The target was a PH domain-containing protein from Comamonadaceae, or possibly one domain of it. Its binding site was largely helical, with exposed hydrophobic side chains bordered by charged residues and loops.

Target sequence: MSHERTTPDTSQDWMDAMELLLGQLAFVLECEGRGFTVAKLRRWSQLCTERMEETGSVPPAVVLQLRRMADGVAP

Starting minibinder, 94 residues: SEEELIEGLREILKTYAPDLSDKKIEKLLKKIMKIINENPDDEEMGLKIYRLMGDFIPDDDAADFAFLTILMVVMMALAGNPDWKNVVKALTPN

Backbone model:
């Protein structure tokens, strides 16, 4: 067993990592011409948040985090 | 656990890439887990998984939506956030 402590709110670190990976990925893929666009990312995020809200089983913090990520990639 | 993650990813693929045969799904899952397990800190993990999924799923929209959903779930699981299980259930209603 590890003696390391993890706070309950470290779950937000996955969103920071996700944003970084998706930003780097979107840049590379635009250069290669296979259309992984900001608009597609936003559409995916909207679909996911709507479905998560409809089920009611996903903690509101997760839904909010995903929604904020989609807003962050919107220029 | 790894077995729970694999099952969750399987449900995502069945939902968003339903034209994949069961054999191709299992082959894809094995390759995804190999990428994750070989180097969980790999900065190119997302690109490797994205290109792998594009090889298996010819419909670009299906491949991209499945990839984004899988990446989200994997990143949550690697960060120790147990809510990924509820996310999978919400996004794969069967």
């Amino acid at each position: 067993m590890s003696h390391e402590r993890t706070t309950p709110d470290t779950s937000q670190d996955w969103m920071d990592a996700m944003e970084l990976l998706l930003g780097q990925l979107a840049f590379v893929l635009e250069c290669e011409g296979r259309g992984f666009t900001v608009a597609k990312l936003r559409r995916w995020s909207q679909l996911c948040t709507e479905r998560m809200e409809e089920t009611g089983s996903v903690p509101p913090a997760v839904v909010l985090q995903l929604r904020r990520m989609a807003d962050g990639v919107a220029p | 656990s790894e077995e729970e993650l694999i099952e969750g990813l399987r449900e995502i693929l069945k939902t968003y890439a339903p034209d994949l045969s069961d054999k191709k799904i299992e082959k894809l899952l094995k390759k995804i887990m190999k990428i994750i397990n070989e180097n969980p800190d790999d900065e190119e993990m997302g690109l490797k998984i994205y290109r792998l999924m594009g090889d298996f799923i010819p419909d670009d929209d299906a491949a991209d939506f499945a990839f984004l959903t899988i990446l989200m779930v994997v990143m949550m699981a690697l960060a120790g956030n147990p809510d990924w299980k509820n996310v999978v259930k919400a996004l794969t209603p069967n």

Every structure here was computed, and every gain, loss or tie was an estimate rather than a measurement.

The starting design, our first lead, laid helix 4 across the target's W14, M18, F36 and W44. Helix 3 met the target's L25, E32 and R34, and helix 5 reached its M52 and V58.

The first candidate, G54H/T69I/N81D, was predicted to leave binding about the same. Histidine rested on the target's R34, and aspartate hydrogen-bonded to its W14, while isoleucine traded threonine's hydrogen bond to target W44 for nonpolar contact. Gains and losses may have cancelled.

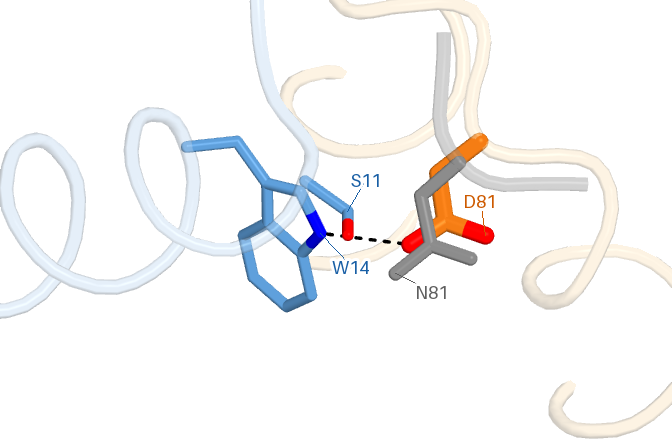
N81D beside target S11 and W14, with the old side chain gray, the new one orange and target residues blue. In every panel, a dashed line is a polar contact in that particular model; the description keeps to bonds found in a majority of the models.

L68H/L91E was expected to reduce affinity sharply, and no reliable complex emerged. Binder L68 had nestled among target L22, F36, L41 and W44, and L91 against target C48 and R51. Both leucines became polar at once, so neither change could be blamed individually.

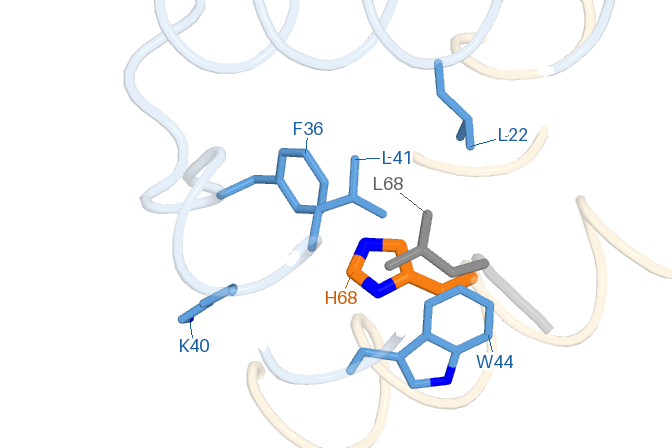
L68H with target L22, F36, K40, L41 and W44.

L68E alone was computed to be roughly neutral. Glutamate lost the target's L22 but still touched F36, L41 and W44. Its methylene groups may have partly substituted for leucine, although a charge in such oily surroundings would usually be costly.

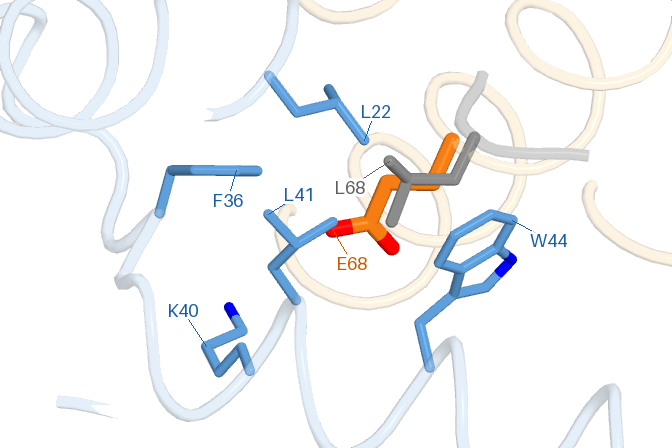
L68E with target L22, F36, K40, L41 and W44.

M75L, also in helix 4, made little difference to predicted binding. Methionine had touched the target's L21, and leucine added A17 and M18. Either hydrophobic side chain apparently served.

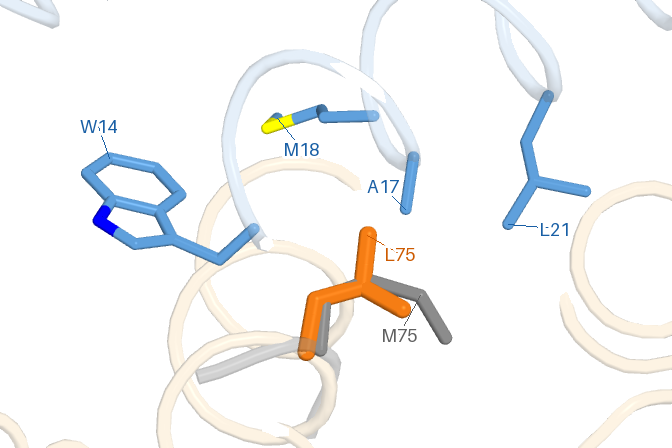
M75L with target W14, A17, M18 and L21.

With F65Y, expected affinity again held steady. Tyrosine kept the target's K40 and W44 but gave up R43 and L47, suggesting that the retained ring was enough. The starting design remained the current lead.

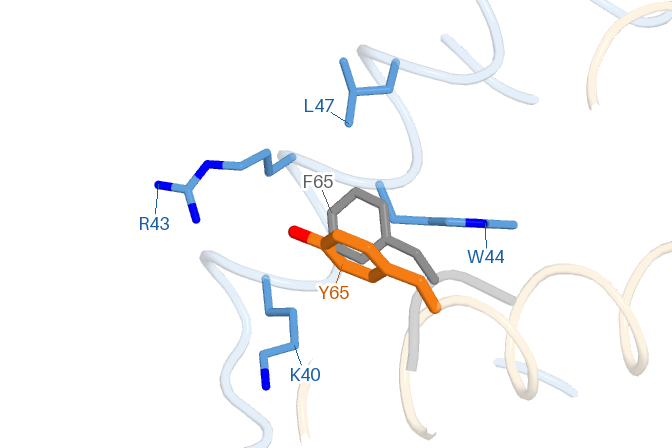
F65Y with target K40, R43, W44 and L47.

E43L/D64V was predicted to boost binding and became the current lead. In helix 3, glutamate had only grazed target L21 and Q24, whereas leucine settled against both and against L25. In helix 4, valine gave up aspartate's salt bridges to target R34 and K40 but stayed against F36 and K40. Nonpolar cover plausibly suited these patches better than charge, though the changes were never separated.

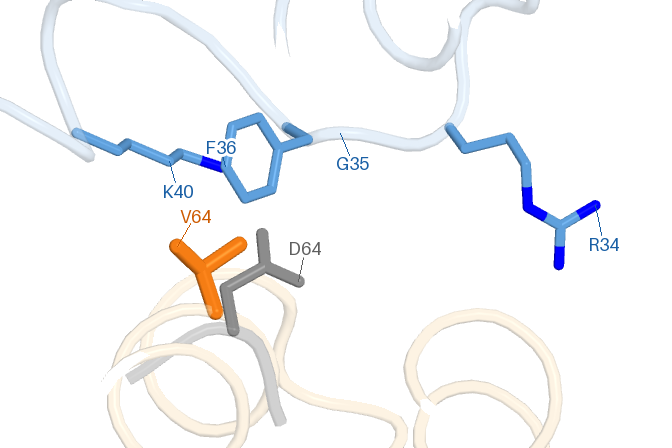
D64V with target R34, G35, F36 and K40.

D61M/M72I/N86R was computed to be strongly unfavorable, leaving no trustworthy pose. It replaced an aspartate paired with target K40, a flexible methionine against target W44 and L66, and an asparagine hydrogen-bonded to the target's S57 backbone. Any of these might have mattered.

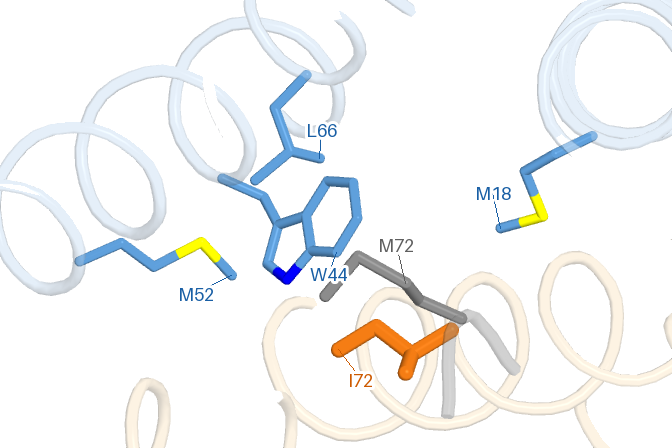
M72I, laid onto the earlier design's pose, with target M18, W44, M52 and L66.

L91Y, in helix 5, was expected to reduce affinity. Leucine had lain against target C48 and R51, while tyrosine met W44, C48 and M52. Binder M76 and V87 lost target V62 and V58, respectively, so the ring may have disturbed its neighbors in this setting.

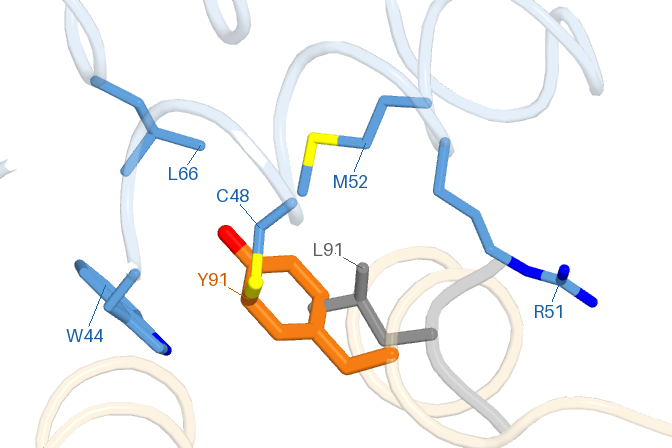
L91Y with target W44, C48, R51, M52 and L66.

For I49L, the prediction was essentially unchanged binding. Neither side chain at this helix 3 position held a lasting contact with the target, and nearby contacts merely reshuffled.

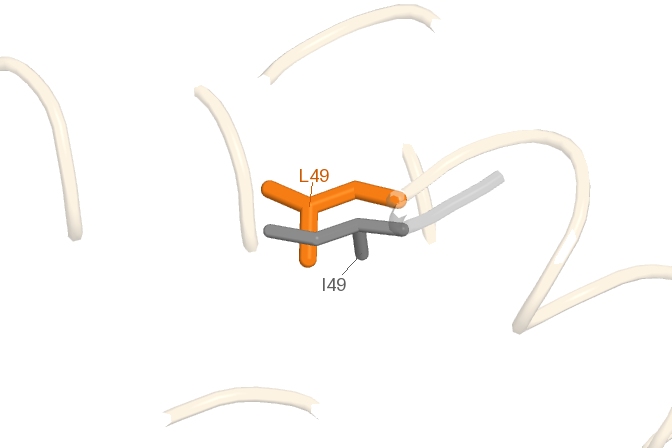
I49L, with no target residue near enough to draw.

L47I/G54A was likewise computed to be neutral. Binder L47 had spanned target L25, V28 and L29, but isoleucine kept only V28. Alanine, like the glycine before it, made no persistent contact.

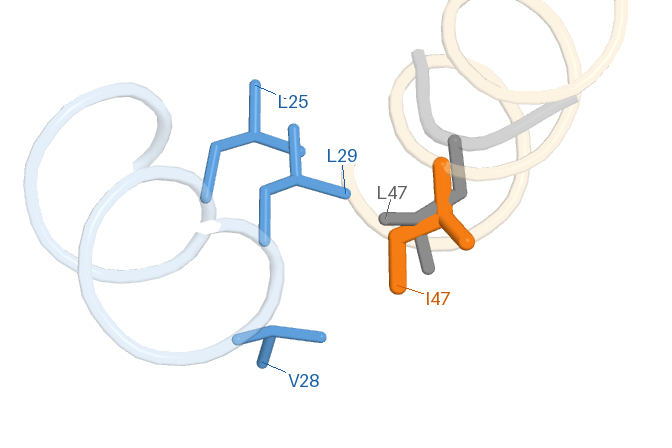
L47I with target L25, V28 and L29.

P40S/L47R/T69I was predicted to diminish binding. Serine lost proline's faint touch on target H3 and R5, and isoleucine exchanged the hydrogen bond to target W44 for packing against W44 and C48. Arginine kept only V28 of the target's hydrophobic strip. Since T69I had appeared in a neutral candidate, that charge was a plausible but unproven culprit.

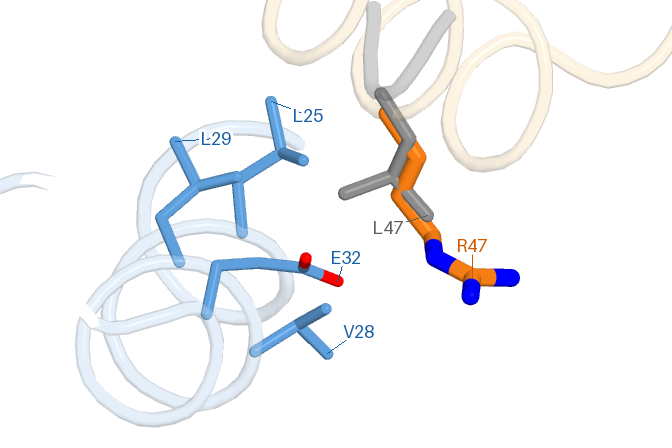
L47R with target L25, V28, L29 and E32.

D60F was expected to have little effect on affinity. Aspartate had brushed target G35 and K40, and phenylalanine simply leaned on G35, which probably offered the ring little to bury against. The E43L/D64V design remained the current lead.

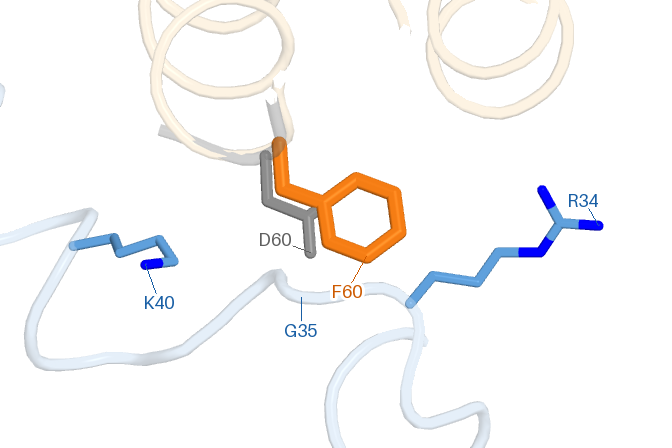
D60F with target R34, G35 and K40.

L68A/T69K/N81G was predicted to diminish binding severely, and the complex could not be placed with confidence. Alanine shortened the side chain that had met target F36, L41 and W44, lysine replaced the hydrogen-bond partner of W44, and glycine removed a side chain skimming target S11 and W14. A cavity beside a new charge could explain the loss, but no change was isolated.

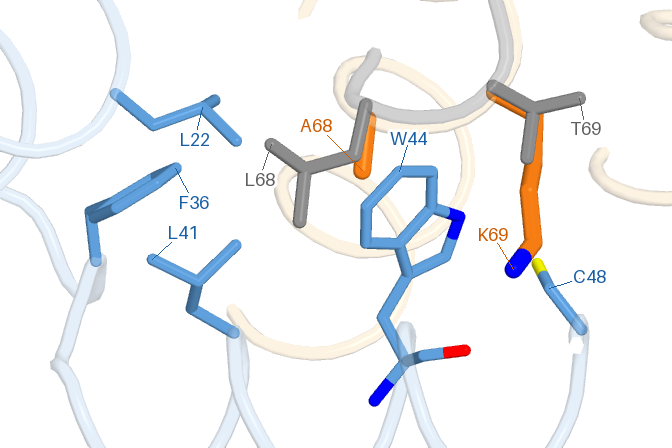
L68A and T69K, laid onto the earlier design's pose, with target L22, F36, L41, W44 and C48.

F56E/D83L/L91Y was computed to be favorable and took over as the current lead. Position 56 stayed clear of the target, and position 83 exchanged contact with target P59 for a light touch on V62. Tyrosine now lay on target R51 rather than W44, C48 and M52. L91Y alone had been unfavorable, so context seemed to matter, though the contacts did not clearly explain the gain.

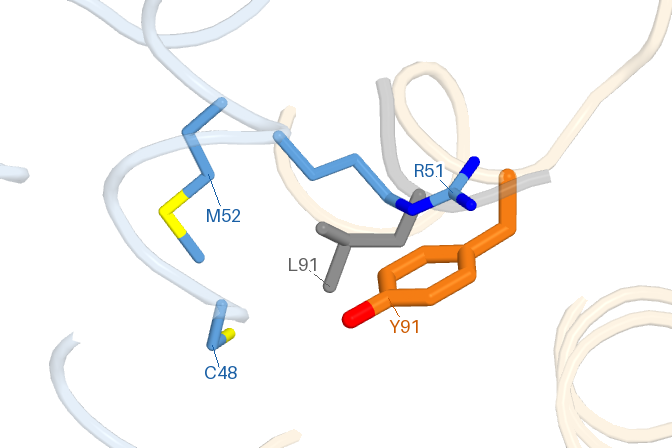
L91Y with target C48, R51 and M52.

G54A, now alone, was expected to enhance affinity and was carried forward. Alanine, like glycine, only skimmed target R34, but binder L47 regained target L25 and L29. Alanine may have steadied helix 3, a benefit perhaps masked earlier by L47I or the different background.

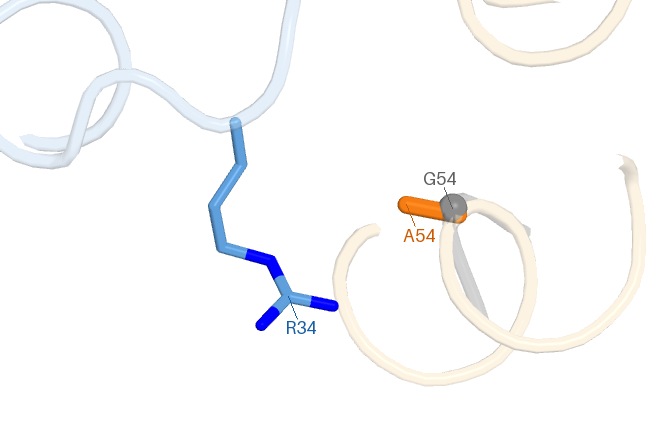
G54A beside target R34.

M53F was predicted to boost binding further, giving a new current lead. Neither residue made lasting contact with the target, yet binder A54 settled onto target R34, and binder Y50 gained a hydrogen bond to the target's F36 backbone. The ring may have worked indirectly, by adjusting the binder's own packing.

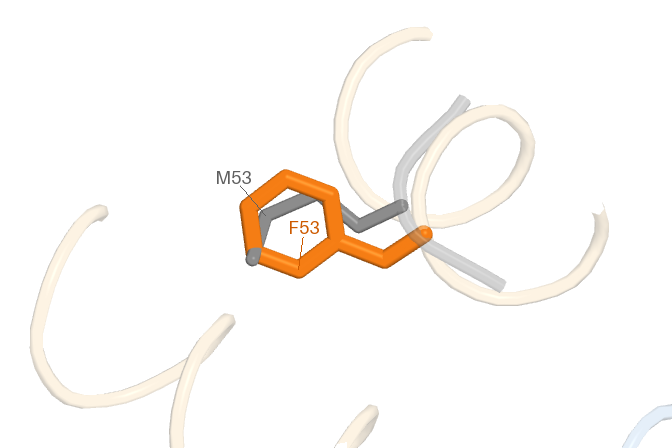
M53F, with no target residue near enough to draw.

R51Q was computed to be unfavorable. The binder's arginine had formed a salt bridge with target E32, whereas glutamine only brushed target R34. Losing that charge pair was the likely cost.

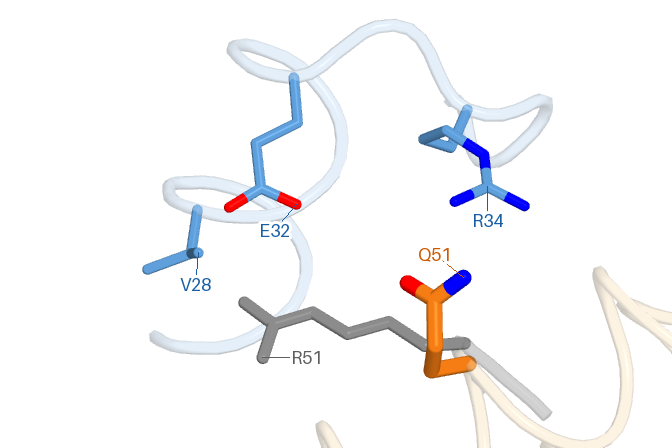
R51Q with target V28, E32 and R34.

V87F was expected to reduce affinity. Valine had touched target M52, and phenylalanine also reached V58, V62 and L66. However, binder F67 lost target L25, and L71 lost target M18 and L21, suggesting that extra bulk on helix 5 unseated part of helix 4.

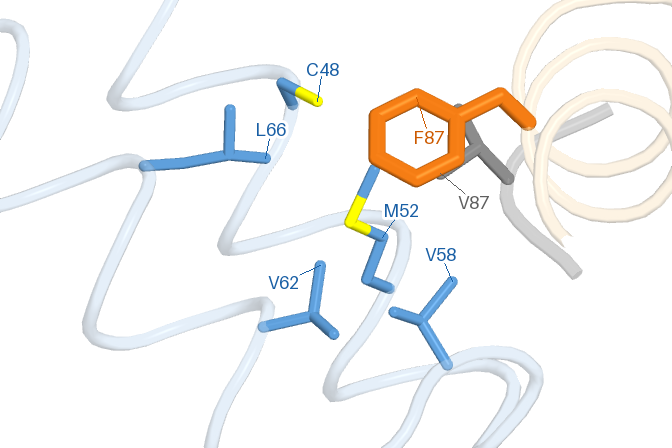
V87F with target C48, M52, V58, V62 and L66.

The best design overall therefore carried E43L/M53F/G54A/F56E/D64V/D83L/L91Y. It was predicted to bind far better than the start, with a confidently modelled interface.

Final sequence: SEEELIEGLREILKTYAPDLSDKKIEKLLKKIMKIINENPDDLEMGLKIYRLFADEIPDDDAAVFAFLTILMVVMMALAGNPLWKNVVKAYTPN

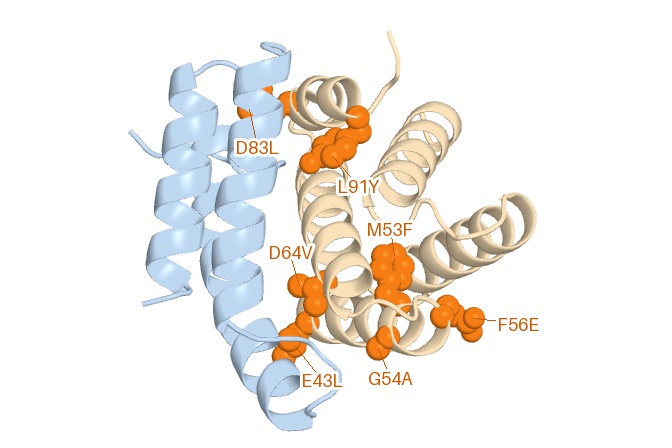
The final complex, with the target pale blue, the binder pale orange and side chains differing from the start as orange spheres.

So what did this target want? The predictions favored a broad hydrophobic face on helix 4, with V64, F65, L68 and M72 around the target's F36 and W44, and L71, M75 and M76 toward its W14, M18 and L21. On helix 3, they favored leucines at 43 and 47 along target L21 to L29, with F53 and A54 as apparent supports.

Polar partners mostly lined the edges. The binder's R51 paired with target E32, D61 with target K40 and R43, and Y50 with the target's loop backbone, while T69 hydrogen-bonded to target W44. Of these, the positive charge at 51 had the clearest support.

The predictions argued against removing that charge, putting a large ring at 87, or adding Y91 by itself. Combinations that put arginine at 47, or disrupted position 68 or 72 along with other interface residues, also fared poorly, even though L68E alone was tolerated. Throughout, a side chain's fit with its neighbors appeared to matter more than how much of the target it touched.